Side-chain swaps in a nanobody designed against a Halochromatium protein

The starting design was a 114-residue nanobody that had no reliably modelled position on its target, a restriction endonuclease domain-containing protein from Halochromatium sp. (possibly just one domain of it). All structures and binding effects here were predicted from computer models, and none was measured.

Target: MLSDLDGDLGSVLQERFALLNQRHSFKPGDLVCWKPGLKNRRVPAYGNPAVVLEVLEAPITDGETESGSTYFREPLSLVLGLFWDREPGRGDFVAFHFDGRRFEPFEPERA

Starting nanobody: DVQLQESGGGLVQAGGSLRLSCAASGSISDFDMMGWWRQAPGKEREFVARIIIFGGKELADSVKGRFTISIDSAENTLALQMNRLKPEDTAVYYCFAYGGRSYWGQGTQVTVSS

Predicted structure:
Amino acid sequence: MLSDLDGDLGSVLQERFALLNQRHSFKPGDLVCWKPGLKNRRVPAYGNPAVVLEVLEAPITDGETESGSTYFREPLSLVLGLFWDREPGRGDFVAFHFDGRRFEPFEPERA
Amino acid sequence: DVQLQESGGGLVQAGGSLRLSCAASGSISDFDMMGWWRQAPGKEREFVARIIIFGGKELADSVKGRFTISIDSAENTLALQMNRLKPEDTAVYYCFAYGGRSYWGQGTQVTVSS
């Protein structure tokens, strides 16, 4: 009946829940990055900025374009622009839809 | 390891249509982006169209209004519908996907005759 792993996991889960619920007011032009532990897409990488292009009043649900389950529908409330860093198309400015709850303001490194 | 296989290329007269398909050996929902690039003889490989998984579609200016990109989730394929084809569209067309790393198909030849 040792559940120290469950206790550690439980605390991490509660912290992630609190972080997810920490809402930010975003506007076009804001720089953002993933909140710690809440990245669910490969791009952008942790620590890499993206720019808010649009904040959607009516979030888009992506389940109808996938063969997946409706249990994993995520409300996509932000359109973010980022620079593609792979070949082909390195340097292209691309736009992705994301759940805005997973993002926080990006703090540029000072010097 | 993911493999991409193009099909649907061939010879068509100007003004005609072709539909390219790209079958993926892994689930398309595991990618962040899929698309089509093309290369004509003596030219650099150029962007044609892409679809962002959980995002929008983007087409090169030279093909807007004539080409349509789509995903068939049930068949696990990426498609490129090419209408009102011009001789300038003659090229090898490559399927592309990004999902942690870049994947390319072997290419399919499209030839548009006058």
């Amino acid at each position: 009946m040792l559940s120290d792993l469950d206790g550690d996991l439980g605390s991490v889960l509660q912290e992630r829940f609190a972080l997810l619920n920490q809402r930010h007011s975003f506007k076009p032009g804001d720089l953002v990055c993933w909140k710690p532990g809440l990245k669910n897409r490969r791009v952008p990488a942790y620590g890499n900025p993206a720019v808010v292009l649009e904040v959607l009043e009516a979030p888009i649900t992506d389940g109808e374009t996938e063969s997946g389950s409706t249990y994993f529908r995520e409300p996509l409330s932000l359109v973010l622009g980022l620079f593609w860093d792979r070949e082909p198309g390195r340097g292209d400015f691309v736009a992705f839809h994301f759940d805005g709850r997973r993002f926080e303001p990006f703090e540029p490194e000072r010097a | 390891d993911v493999q991409l296989q193009e099909s649907g290329g061939g010879l068509v007269q100007a003004g005609g249509s072709l539909r390219l398909s790209c079958a993926a050996s892994g689930s398309i929902s595991d990618f962040d982006m899929m698309g089509w690039w093309r290369q004509a003889p003596g030219k650099e490989r150029e962007f044609v169209a892409r679809i962002i998984i959980f995002g929008g579609k983007e087409l090169a200016d030279s093909v807007k209004g004539r080409f349509t990109i789509s995903i068939d989730s049930a068949e696990n394929t990426l498609a490129l519908q090419m209408n009102r084809l011009k001789p300038e569209d003659t090229a090898v067309y490559y399927c592309f996907a990004y999902g942690g790393r870049s994947y390319w198909g072997q290419g399919t030849q499209v030839t548009v005759s006058s």

Numbering runs sequentially along each chain, without an antibody scheme. Swaps are always in the nanobody, and each mutant was compared with the template, meaning the leading design at that point.

The first mutant was G56T+Y98H+S102G, spanning CDR2 and CDR3, where the old residues had no known partners. It was predicted to bind more weakly. Its placement stayed uncertain, so contacts offered no explanation.

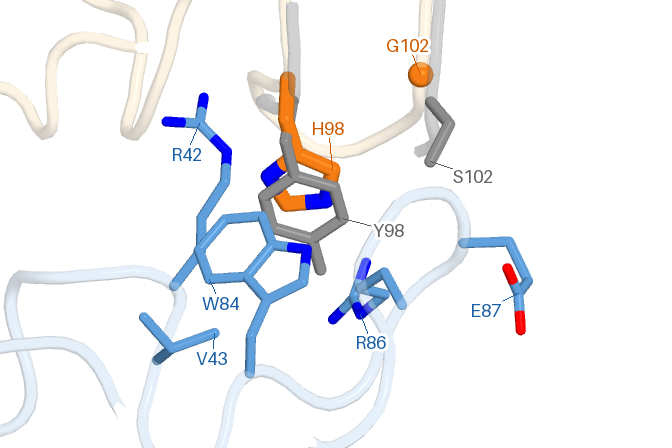
Y98H and S102G near target Arg42, Trp84 and Arg86, with old side chains gray, new ones orange and target residues blue. The close-ups each come from a single predicted structure, whose polar contacts are dashed; a bond that most other predictions lack is treated as absent in the text.

S29Y+G55H put rings at two small positions in CDR1 and CDR2, neither with established contacts. The pair was predicted to be deleterious, again without a dependable binding mode to show why.

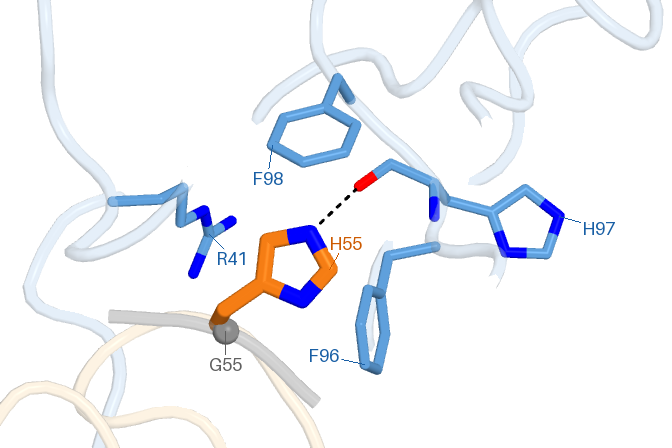
G55H near target Arg41, Phe96 and His97, with the old binder overlaid on the new pose.

M33G+I52A+F96Y trimmed two hydrophobic residues in CDR1 and CDR2 and added a hydroxyl in CDR3, all at sites with unknown partners. Weaker binding was predicted. Lost hydrophobic surface may have mattered, but no trustworthy complex emerged.

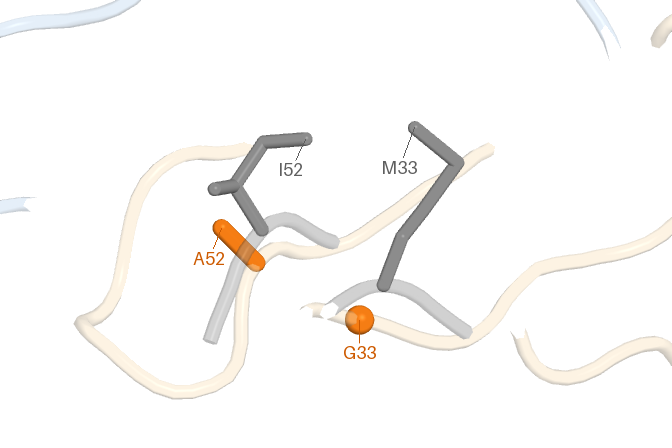
I52A and M33G, with the old binder overlaid on the new pose and no target residue close enough to draw.

Y98W+G100Q enlarged two CDR3 residues whose contacts were likewise undefined. This was predicted to be neutral, and the nanobody's position remained unresolved.

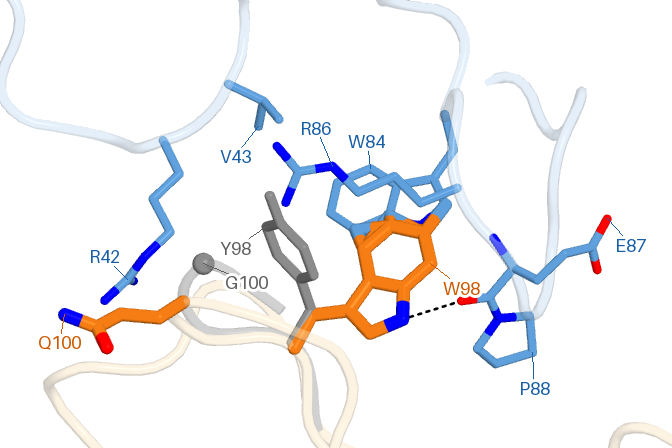
Y98W and G100Q near target Arg42, Val43, Trp84 and Arg86.

G100S changed the same glycine alone. Predicted binding was essentially unchanged. The serine only grazed target Arg42 and Arg86, probably too lightly to matter.

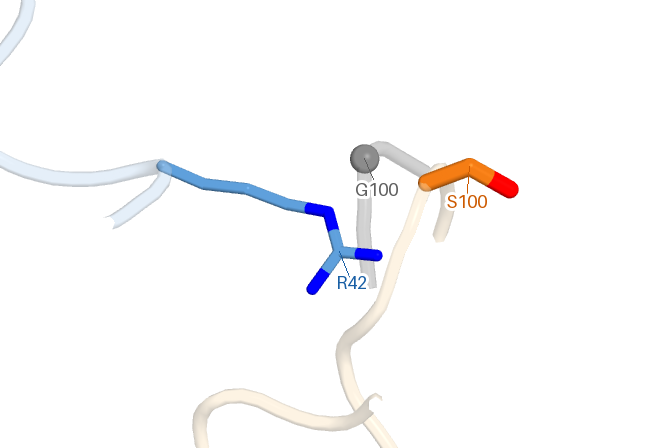
G100S near target Arg42.

F96L+G99S+S102T altered three CDR3 residues, still without assignable partners. The combination was predicted to bind more weakly, for reasons the uncertain model could not reveal.

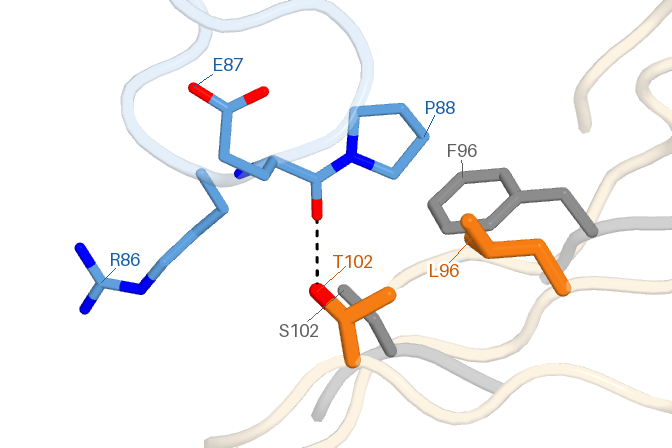
S102T and F96L near target Arg86, Glu87 and Pro88.

I52L moved the branch point of a CDR2 side chain that had no defined contacts. It was predicted to be beneficial and became the template. The nanobody now had a credible pose, with Leu52 resting on Val94 and Phe96 of a target strand. Leucine's shape may have suited that hydrophobic patch better than isoleucine's.

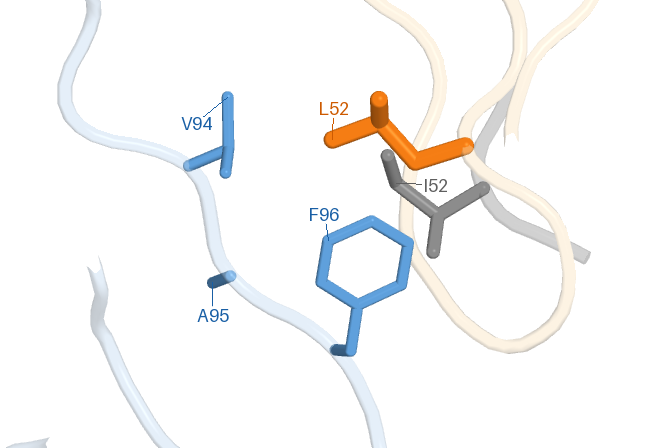
I52L near target Val94, Ala95 and Phe96.

L52T+F54G+Y98W changed that leucine and two aromatics. In CDR2, Phe54 had lain against target Arg41 and Leu76, with its backbone hydrogen-bonded to His97. In CDR3, Tyr98 had touched target Trp84 and Arg86 and hydrogen-bonded to the latter. The mutant was predicted to bind more tightly, and all three swaps were carried forward.

The pose shifted. Thr52 stayed against target Phe96 and hydrogen-bonded to the backbone of Ala95, while Gly54 made only faint contact. Trp98 spread across target Arg42, Val43, Trp84 and Arg86. Nanobody Trp37, Arg50 and Ile53 also gained contacts with target Gly89, Val94 and Arg41, respectively. Removing the phenyl ring may have let CDR2 reseat, but no swap could be credited individually.

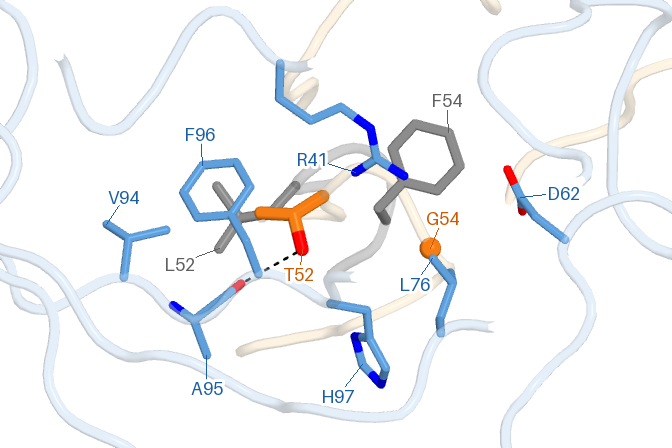
F54G and L52T near target Arg41, Leu76, Ala95, Phe96 and His97.

S27D+D32L+R50I came next. In CDR1, Ser27 had no steady partner and Asp32 formed a salt bridge with target Arg42. In CDR2, Arg50 paired with target Asp92 and leaned on Val94. Far weaker binding was predicted, and the pose became unreliable. Replacing charged partners with hydrocarbons was the likely cause, though their separate costs were unknown.

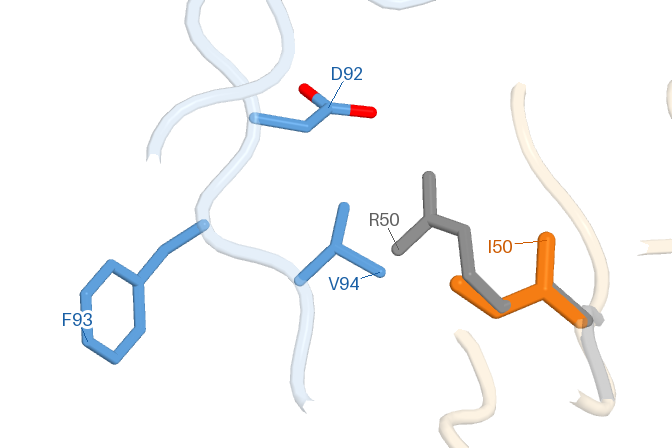
R50I near target Asp92, Phe93 and Val94, with the mutant overlaid on the earlier pose.

I53E placed an acid in CDR2, where isoleucine had rested on target Arg41. It was predicted to be strongly deleterious. Glu53 merely brushed target Arg41, Phe96 and His97, forming no salt bridge, and nanobody Trp37 lost its contact with target Gly89. The site seemed to need nonpolar surface, despite the nearby positive charge.

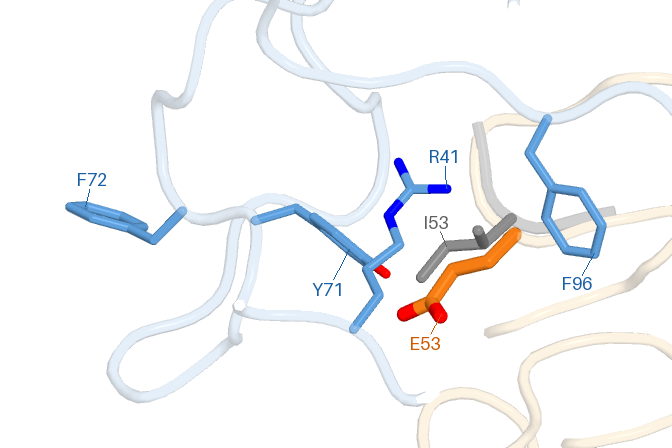
I53E near target Arg41, Tyr71, Phe72 and Phe96.

I53D tried the shorter acid in place of the same isoleucine against target Arg41. This mutant was predicted to bind much more weakly and could no longer be placed reliably. As with glutamate, the likely problem was a carboxylate, which is costly to strip of water, replacing a hydrophobic contact.

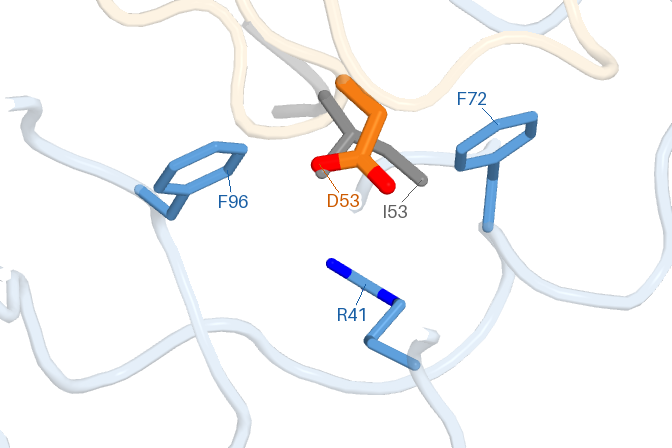
I53D near target Arg41, Phe72 and Phe96, with the mutant overlaid on the earlier pose.

G54A+G99L gave side chains to two glycines. Gly54 had skimmed target Asp62, Leu76 and His97, and Gly99 in CDR3 had skimmed Arg42. The pair was predicted to be highly deleterious, leaving no clear binding mode. Either glycine might have allowed a close approach or backbone bend that this pose needed.

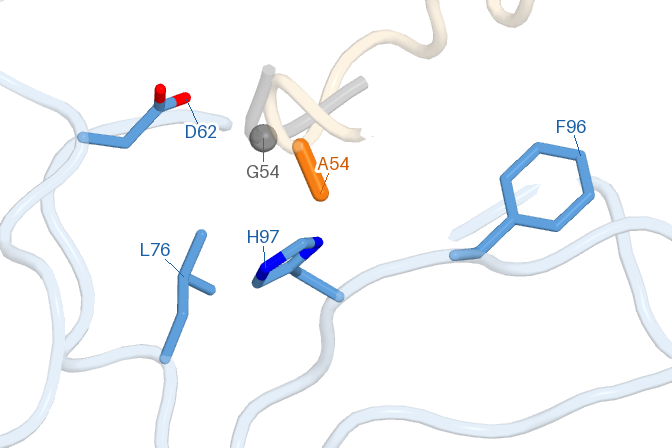
G54A near target Asp62, Leu76 and His97, with the mutant overlaid on the earlier pose.

I53Y+G56W introduced two aromatics into CDR2, where Ile53 had contacted target Arg41 and Gly56 had just reached His97. The mutant was predicted to bind far more tightly and became the template. Tyr53 lay against target Arg41, Phe72 and Leu76 and formed a backbone-to-backbone hydrogen bond with His97. Trp56 covered target Val94 and Ala95. In the framework, Arg19 gained a salt bridge and Ser70 a hydrogen bond, both with target Glu66. The rings probably buried more nonpolar surface and steadied the wider interface, although their shares could not be separated.

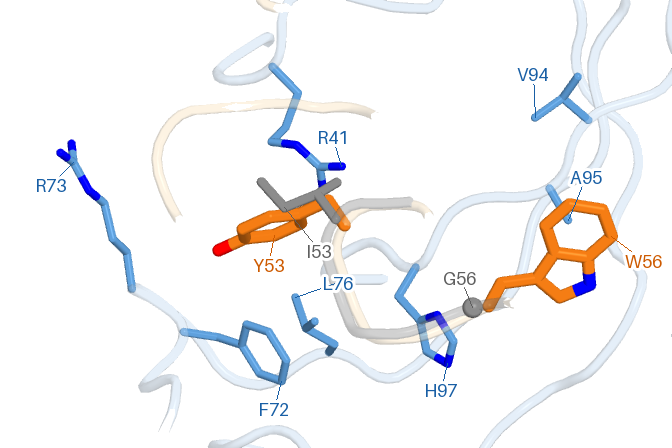
I53Y and G56W near target Arg41, Phe72, Leu76, Val94 and Ala95.

G54Q changed only the glycine, which by then sat lightly against target Ile60, Phe72, Leu76 and His97. The prediction was for much weaker binding. Gln54 hydrogen-bonded to target Asp62 and touched Leu76 and His97, but the pose moved. Nanobody Arg19, Thr52 and Tyr53 lost their interactions with target Glu66, Ala95 and Arg41, respectively. Phenylalanine had fitted here in an earlier pose, but this arrangement apparently left little room for a side chain.

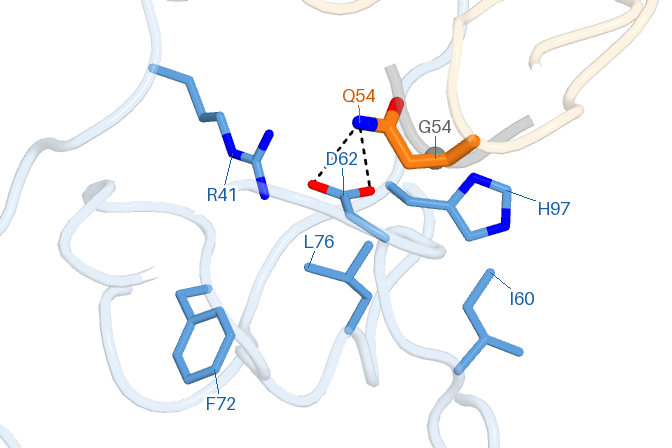
G54Q near target Asp62, Phe72, Leu76 and His97.

S29D replaced a CDR1 serine that had only grazed target Thr70. It was predicted to be neutral and was not kept. Asp29 hydrogen-bonded to that threonine, while nanobody Ser73 lost contact with target Ser69, so gain and loss may have cancelled.

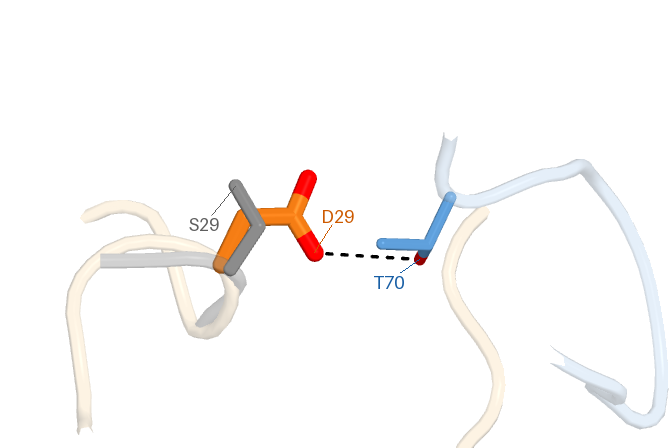
S29D near target Thr70.

W56S removed the ring covering target Val94 and Ala95. The swap was predicted to be deleterious. Ser56 still touched Ala95 and hydrogen-bonded to target His97, and nanobody Met33 picked up Val94. However, Tyr53 lost target Phe72, and Arg19 and Ser70 lost their bonds to target Glu66. The tryptophan therefore seemed to support contacts well beyond its own.

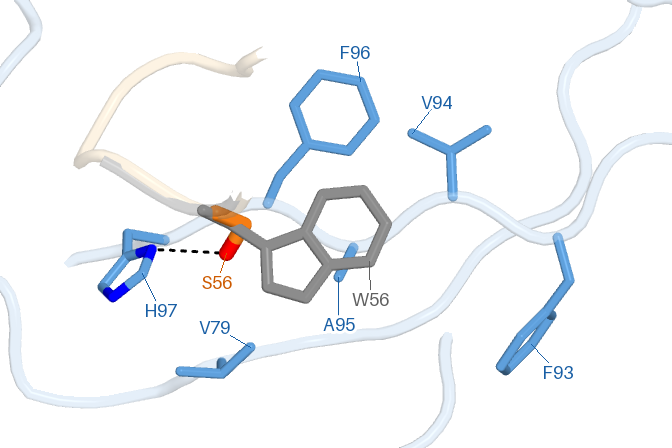
W56S near target Val94, Ala95 and His97.

The best design overall was the template made by I53Y+G56W, carrying I52T+I53Y+F54G+G56W+Y98W relative to the start. It was predicted to bind far more tightly than the original, through a confidently modelled interface.

Final nanobody: DVQLQESGGGLVQAGGSLRLSCAASGSISDFDMMGWWRQAPGKEREFVARITYGGWKELADSVKGRFTISIDSAENTLALQMNRLKPEDTAVYYCFAWGGRSYWGQGTQVTVSS

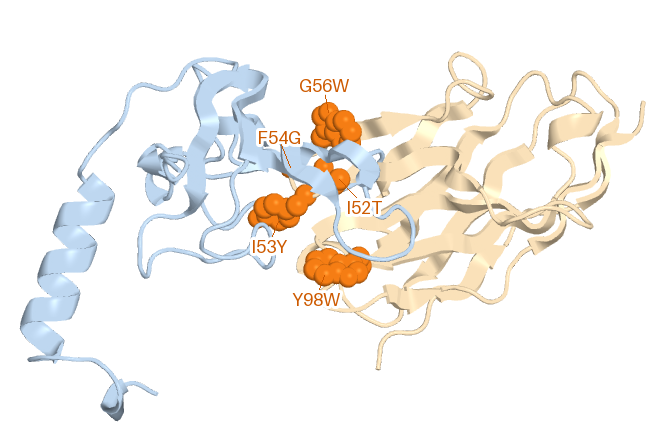
The final complex, with the target pale blue, the nanobody pale orange and side chains that differ from the start as orange spheres.

For this target, the predictions favored a CDR2 fitted closely to the strand from Val94 to His97. That meant a small hydrogen-bonding residue at nanobody position 52, an aromatic at 53 against target Arg41, Phe72 and Leu76, glycine at 54, and a large ring at 56 over target Val94 and Ala95. In CDR3, Trp98 covered the patch around target Trp84, though its contribution was never isolated.

Around that core, the favored model paired nanobody Asp32 with target Arg41 and Arg42, Arg50 with target Asp92, and Arg19 with target Glu66. Framework residues 70 to 74 lined the target loop from Thr65 to Thr70, and nanobody Trp37, Phe96 and Trp104 gathered around target Pro88.

The predictions argued against acids at position 53, adding a side chain at 54 in this pose, shrinking Trp56, and removing the charges at 32 and 50 together. A new hydrogen bond was not enough to improve predicted binding when established contacts were lost along with it.